Engineer: The target is the tRNA threonylcarbamoyladenosine biosynthesis protein TsaE, from Lactobacillaceae.

Target sequence: MLEYHLTTHSYPETEDFGNKFSTLIQSGDVILLNGDLGVGKTTFTRGLARGLGIKKNVKSPTFTLIREYQDGKLPLYHMDAYRLENNPDEDLGFDEYFHGNGVTVVEWPQFIKDEVPEDHISVNIKRAGEDDRDITIKLHGDKYSSRDFGGIV

Starting minibinder: PRRHRSPEEMREYLRFLEKDLREFLEDGEFDPESPNFQGFLDFLSRDERRYLEAFVRRLLRSR

Here is the predicted structure of the unmutated complex.
């Protein structure tokens, strides 16, 4: 399993990293975003969407569960599994997104761990200070074994 | 991984979400009767649900 690390020092830097991250993303990719409240998960996703050429404003999908953005180079499926903490049996049809032709970004993926593909990109964002964030990228499975994020960290 | 939230963490989370709700309303994209929003309300405790529903009502009236 390959692992990459960087630190960002502001929300604009986290967004810029999301933009850089998009340059290595391909159709069918699944990205699991881990991090606490307000750490920058949606900020990172906004940067990623911008890098894909999406013009619409990216908002947290908490209340919609899933938001779809179709106006970029690839469809972006942005999910938030937070509300599923106490409802593990709810079937919400995630497989069609994971196995589709877009890029799927999942916030709070631990609440649907049994539903997510074994092959995925994990992005962990952790507070390292008031404005500093430690970002860790981990590549899981054979699908991602040849991806190289070293040039953007 | 977290399996539950404290009441204090939930209060903080709900205050964070108020900003998102205002942005959704401004864009005309928020439907309080949608299955996904109703599913979120069902996740909340009774007091948390009452709080958020009251906030949404006030927000819709203020247009």
């Amino acid at each position: 399993m390959l692992e990459y690390h960087l630190t960002t020092h502001s929300y604009p830097e986290t967004e810029d990293f999301g933009n850089k991250f998009s340059t290595l993303i391909q159709s069918g990719d699944v990205i699991l975003l881990n991090g606490d409240l307000g750490v920058g998960k949606t900020t990172f996703t906004r940067g990623l969407a911008r890098g894909l050429g999406i013009k619409k404003n990216v908002k947290s999908p908490t209340f919609t569960l899933i938001r779809e953005y179709q106006d970029g180079k690839l469809p972006l499926y942005h999910m938030d599994a937070y509300r599923l903490e106490n409802n593990p049996d709810e079937d919400l049809g995630f497989d069609e997104y994971f196995h589709g032709n877009g890029v799927t970004v999942v916030e709070w993926p631990q609440f649907i761990k049994d539903e997510v593909p074994e092959d995925h990109i994990s992005v962990n964002i952790k507070r390292a200070g008031e404005d500093d964030r430690d970002i860790t990228i981990k590549l899981h499975g054979d699908k991602y074994s040849s991806r190289d994020f070293g040039g953007i960290v | 991984p977290r399996r539950h939230r404290s009441p204090e963490e939930m209060r903080e989370y709900l205050r964070f979400l108020e900003k998102d709700l205002r942005e959704f309303l401004e864009d005309g994209e928020f439907d309080p009767e949608s299955p996904n929003f109703q599913g979120f309300l069902d996740f909340l405790s009774r007091d948390e649900r009452r709080y958020l529903e009251a906030f949404v009502r006030r927000l819709l009236r203020s247009r």

Analyst: Every structure and every change in binding here is computed, not measured.

Engineer: Which direction does binding move when the binder swaps leucine 59 to isoleucine?

Analyst: Nowhere; the prediction stays about flat, and the starting design remains the baseline. This position in helix 3 has no lasting contact with the target before or after, so exchanging similar hydrophobic side chains probably matters little.

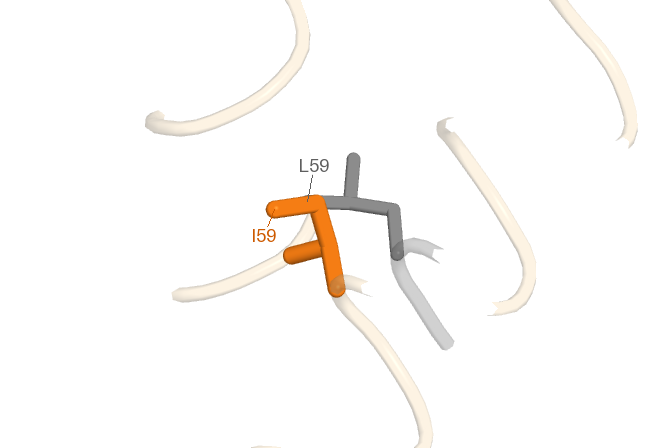
Binder leucine 59 to isoleucine, with the old side chain gray and the new one orange; target residues, blue in close-ups, are too distant to appear here. The close-ups each come from a single predicted structure, whose polar contacts are dashed; the text counts only contacts that most of the models share.

Engineer: Do we gain affinity by swapping the binder's arginine 5 to valine, aspartate 20 to glutamate, glutamate 23 to tyrosine and glutamate 29 to arginine?

Analyst: No, predicted affinity falls, so the baseline stays. In it, binder Arg5 lies against target Tyr82 and Trp108, binder Asp20 and Glu23 meet target Ser60 and Lys59 respectively, and binder Glu29 forms salt bridges with target Lys59 and Arg67. The variant cannot be placed reliably, so its contacts are unknown.

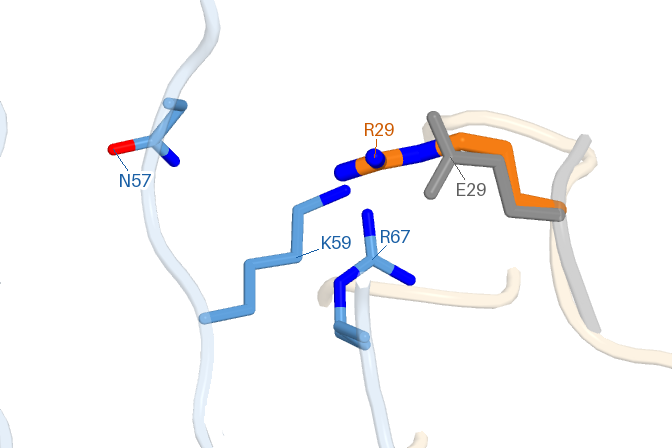
Binder glutamate 29 to arginine, overlaid on the baseline's pose near target Asn57, Lys59 and Arg67.

Engineer: With asparagine 36 to tyrosine, does the binder become less sticky toward the target?

Analyst: Yes, it is predicted to be less sticky, and the swap is dropped. Binder Asn36, in helix 2, hydrogen-bonds to the backbone of target Thr64 and touches target Leu65. A bulky ring may not fit there, though the variant has no dependable bound structure to confirm that.

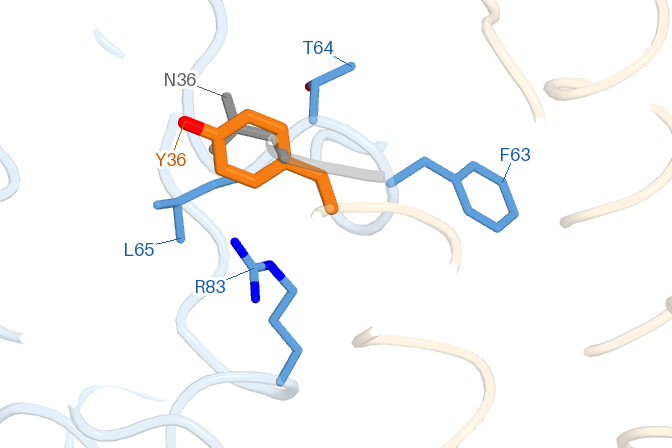
Binder asparagine 36 to tyrosine, with target Phe63, Thr64, Leu65 and Arg83.

Engineer: Summarise the binding consequence of swapping only the binder's glutamate 29 to arginine.

Analyst: Reduced binding is predicted, so the baseline holds. Where this variant sits is uncertain, but the swap replaces a loop acid paired with target Lys59 and Arg67 with another positive charge. Attraction probably turns into repulsion.

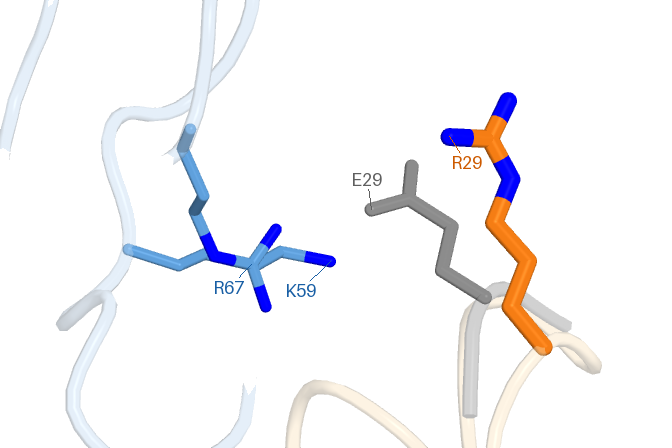
Binder glutamate 29 to arginine, beside target Lys59 and Arg67.

Engineer: Which way does binding move with the binder's arginine 3 to lysine and phenylalanine 43 to tryptophan?

Analyst: Upward in the prediction, and both swaps enter the baseline. Binder position 3 only grazes target Glu85 either way. In helix 2, binder Trp43 keeps the old ring's contacts with target Tyr82 and Arg83 and adds a hydrogen bond to the latter's backbone, something phenylalanine's ring cannot offer. Binder Arg5 also shifts from target Trp108 to Phe111 and bonds to the backbone of target Tyr82. Tryptophan looks the likelier contributor, but this round does not isolate it.

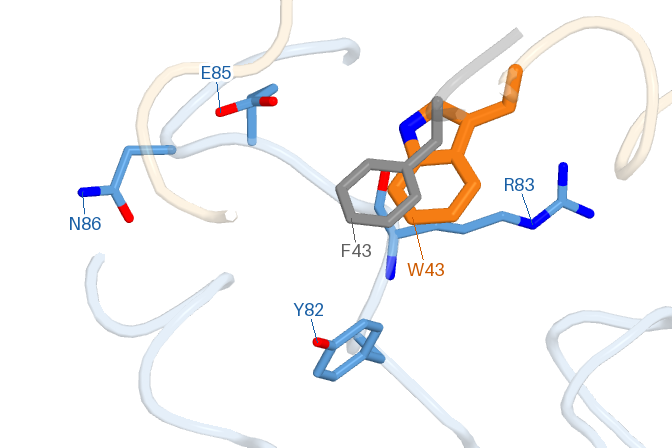
Binder phenylalanine 43 to tryptophan, with target Tyr82, Arg83, Glu85 and Asn86.

Engineer: Does the binder gain affinity from phenylalanine 24 to methionine plus glutamate 29 to aspartate?

Analyst: No, computed affinity is about unchanged, and neither is kept. In helix 1, binder Met24 still meets target Phe63 but loses target Lys59. The shorter binder Asp29 keeps a salt bridge to that lysine and loses the one to target Arg67. These losses appear tolerable.

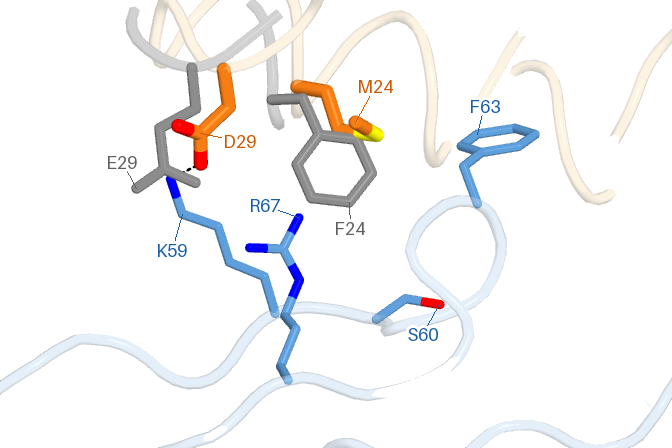
Binder phenylalanine 24 to methionine and glutamate 29 to aspartate, with target Lys59, Ser60, Phe63 and Arg67.

Engineer: Is the binder less sticky with glutamate 12 to alanine?

Analyst: No, it is modelled as about equally sticky, so the baseline stands. Binder Glu12, in helix 1, rests against target Leu37, which alanine hardly reaches. The glutamate seems to contribute little overall.

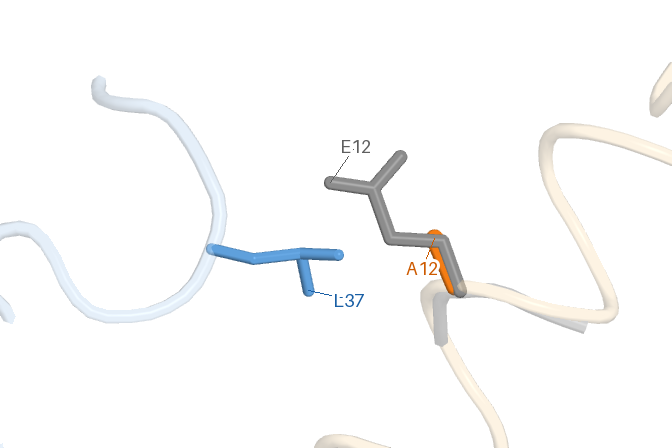
Binder glutamate 12 to alanine, beside target Leu37.

Engineer: Summarise the effect of these binder swaps together: glutamate 12 to arginine, phenylalanine 24 to tyrosine, glutamate 29 to aspartate and asparagine 36 to proline.

Analyst: Enhanced binding is predicted, and all four join the baseline. Binder Arg12 still touches target Leu37 and adds a salt bridge to target Asp36. Binder Tyr24 preserves the ring contacts with target Lys59 and Phe63 while gaining hydrogen bonds to target Thr62 and the backbone of target Ser60, as its added hydroxyl allows.

Binder Asp29 pairs with both target Lys59 and Arg67 this time. Binder Pro36 covers target Phe63 as well as Thr64, and binder Leu17 and Phe30 also close against that phenylalanine. Several additions make chemical sense, but the credit cannot be divided.

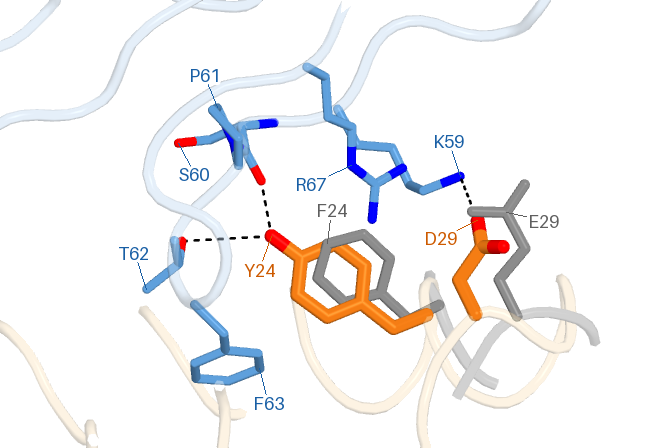
Binder phenylalanine 24 to tyrosine and glutamate 29 to aspartate, with target Lys59, Ser60, Thr62, Phe63 and Arg67.

Engineer: Where does binding go with the binder's arginine 2 to valine, arginine 5 to lysine, arginine 12 to methionine and tyrosine 13 to tryptophan?

Analyst: Sharply downward in the prediction, so none is kept. Binder Arg5 bonds to the backbones of target Tyr82 and Leu84, touches target Phe111 and pairs with target Glu85, whereas lysine here merely brushes target Tyr82. Binder Met12 loses the salt bridge to target Asp36. Binder position 2 has little contact to lose, and binder Trp13 still meets target Leu37 and Tyr82, so the losses at 5 and 12 are the likelier causes.

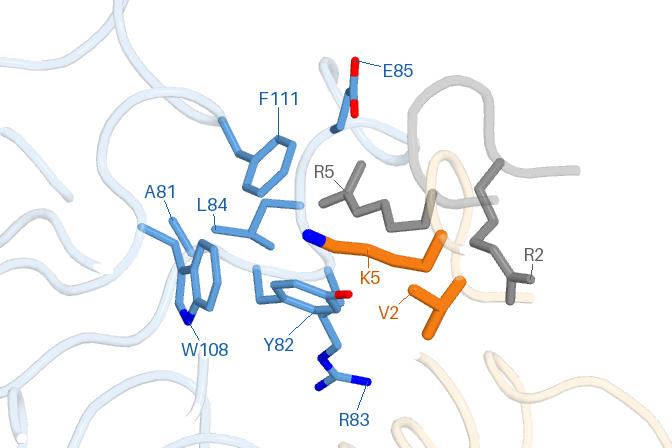
Binder arginine 5 to lysine and arginine 2 to valine, with target Tyr82, Leu84, Glu85, Trp108 and Phe111.

Engineer: Is there an affinity gain from the binder's arginine 5 to lysine, aspartate 29 to threonine, proline 36 to glycine and tryptophan 43 to phenylalanine?

Analyst: No, predicted affinity drops greatly, and the baseline stays. Binder Lys5 retains most of arginine's contacts this time. However, binder Thr29 loses the salt bridges, binder Gly36 gives up proline's snug fit, and binder Phe43 loses target Tyr82 and the bond to target Arg83's backbone. The damage may be cumulative.

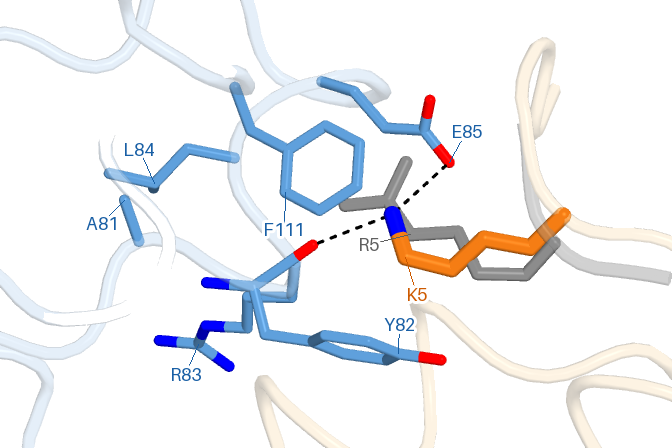
Binder arginine 5 to lysine, with target Tyr82, Leu84, Glu85 and Phe111.

Engineer: Does the binder lose stickiness with tyrosine 13 to phenylalanine and phenylalanine 37 to aspartate?

Analyst: Yes, it is predicted to be far less sticky, and both are discarded. In the baseline, binder Tyr13 lies against target Leu37 and Tyr82, and binder Phe37, in helix 2, against target Phe63. Putting a charge beside that hydrophobic ring is probably costly, but no trustworthy complex emerges, and the missing hydroxyl may matter too.

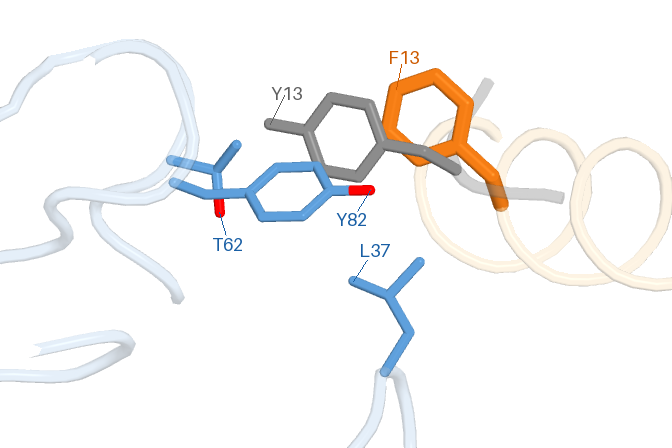
Binder tyrosine 13 to phenylalanine, with target Leu37, Thr62 and Tyr82.

Engineer: Sum up what the binder's arginine 5 to isoleucine does on its own.

Analyst: Greatly reduced binding is predicted, so arginine stays. Isoleucine still touches target Tyr82 but loses the backbone hydrogen bonds, the salt bridge to target Glu85 and the contact with target Phe111. Binder Tyr24 and Trp43 lose hydrogen bonding too. This loop position appears to need arginine's reach and charged, hydrogen-donating tip.

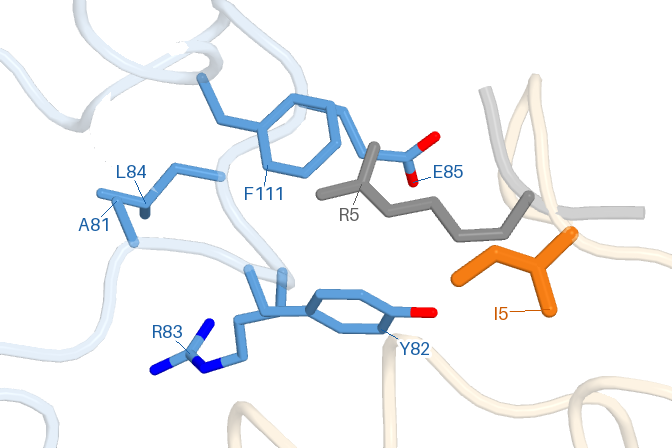
Binder arginine 5 to isoleucine, with target Tyr82, Leu84, Glu85 and Phe111.

Engineer: Which direction does binding take with the binder's lysine 3 to glycine, arginine 12 to glutamate, aspartate 29 to proline and proline 36 to leucine?

Analyst: Steeply downward, as computed, leaving the baseline in place. Binder Gly3 loses only a faint contact. Binder Glu12 forfeits the salt bridge to target Asp36, binder Pro29 those to target Lys59 and Arg67, and binder Leu36 only skims the surface that proline covers. Lost charge pairing and looser packing plausibly combine.

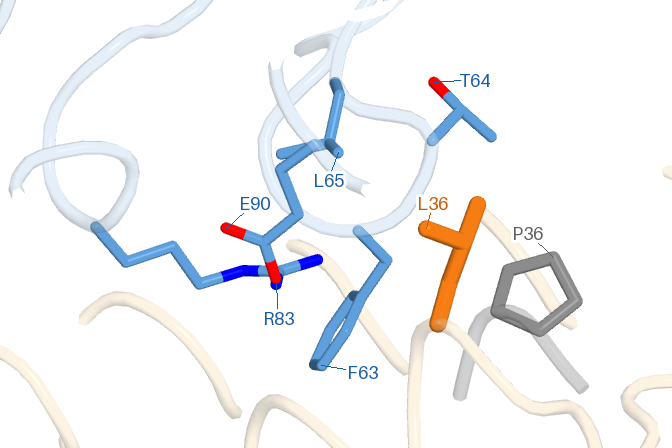
Binder proline 36 to leucine, with target Phe63, Thr64, Leu65 and Arg83.

Engineer: Do histidine 4 to phenylalanine and tyrosine 13 to phenylalanine raise the binder's affinity?

Analyst: No, expected affinity is far lower, and neither is adopted. Binder His4, in the loop, only brushes target Glu85 and Phe111, and phenylalanine could in principle preserve binder Tyr13's ring contacts. With the variant's placement uncertain, the contacts do not explain this result.

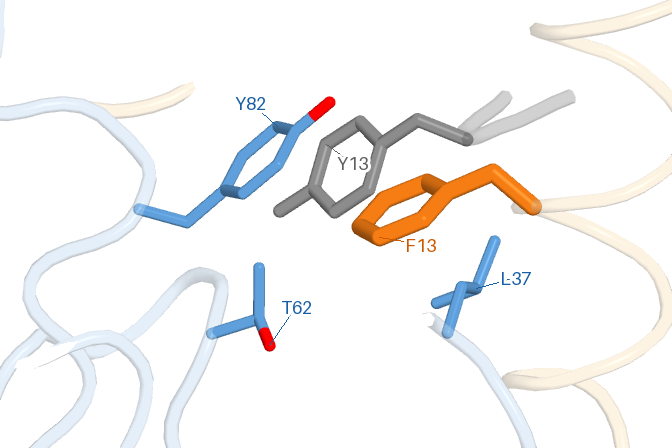
Binder tyrosine 13 to phenylalanine, near target Leu37, Thr62 and Tyr82.

Engineer: Does leucine 21 to aspartate make the binder less sticky?

Analyst: Yes, far less in the prediction, so leucine remains. Binder Leu21, in helix 1, is part of the hydrophobic cluster around target Phe63. The variant has no reliable bound arrangement, but burying a charge there would probably disrupt that cluster.

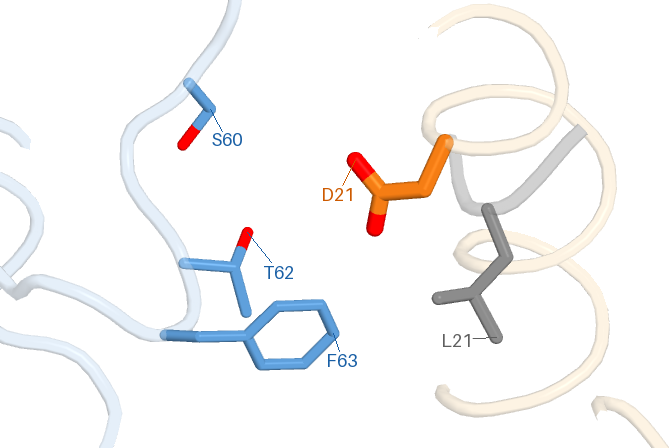
Binder leucine 21 to aspartate, overlaid on the baseline's pose near target Ser60, Thr62 and Phe63.

Engineer: Summarise the consequence of the binder's tyrosine 13 to isoleucine.

Analyst: Much weaker predicted binding, and the baseline holds. From helix 1, binder Tyr13 spans target Leu37 and Tyr82. A shorter, branched side chain may fail to bridge them, although the variant's own contacts cannot be established.

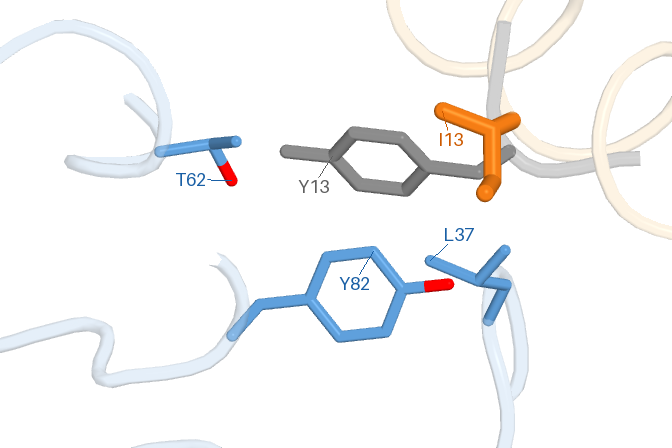
Binder tyrosine 13 to isoleucine, with target Leu37, Thr62 and Tyr82.

Engineer: Which way does binding move with the binder's leucine 17 to valine?

Analyst: Upward, by prediction, and this becomes the baseline. In helix 1, binder Leu17 touches target Thr62 and Phe63, while valine touches only the latter. Binder Asp20 gains a hydrogen bond to target Thr62, binder Tyr24 gains one to that threonine's backbone, and binder Glu23 settles against target Lys59. The smaller side chain may let its neighbours approach more closely.

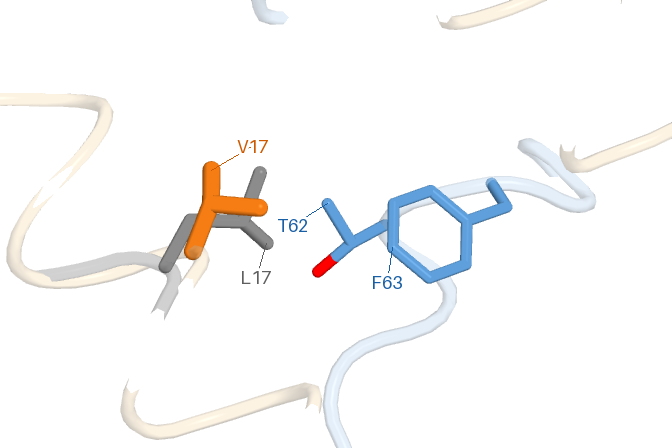
Binder leucine 17 to valine, with target Thr62 and Phe63.

Engineer: Which design is best overall?

Analyst: That Val17 binder, which also carries Lys3, Arg12, Tyr24, Asp29, Pro36 and Trp43. It is predicted to bind far better than the start, with a confidently modelled interface.

Final sequence: PRKHRSPEEMRRYLRFVEKDLREYLEDGDFDPESPPFQGFLDWLSRDERRYLEAFVRRLLRSR

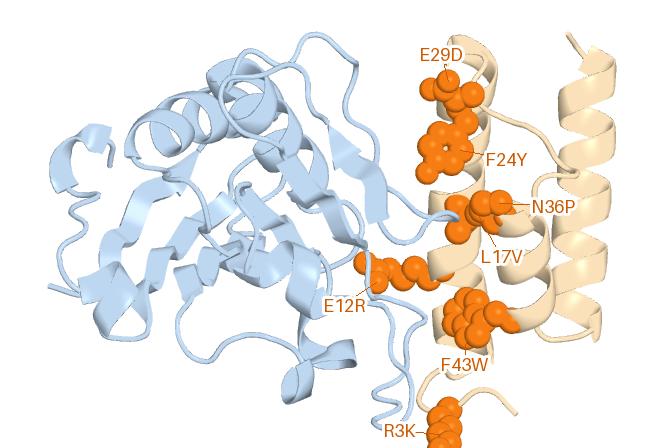
The whole final complex, with the target pale blue, the binder pale orange and side chains that differ from the start as orange spheres.

Engineer: What does this target want from a binder?

Analyst: The predictions favor a hydrophobic cradle around target Phe63, built from binder Val17, Leu21, Tyr24, Phe30, Pro36, Phe37 and Phe40. Within it, valine suits position 17 better than leucine, and tyrosine at 24 adds hydrogen bonds to target Ser60 and Thr62. Around target Tyr82, they favor arginine at binder position 5, tyrosine at 13 and tryptophan at 43. Complementary charges complete the site, with binder acids at 27 and 29 facing target Lys59, binder Glu23 facing target Arg46, and binder Arg12 facing target Asp36. Of the retained swaps, only valine 17 shows its benefit alone.

The predictions disfavor an acid at binder position 21, a positive charge at 29, tyrosine at 36, and isoleucine at 5 or 13. Combined swaps also caution against aspartate at binder position 37, phenylalanine at 13 and a neutral residue at 29.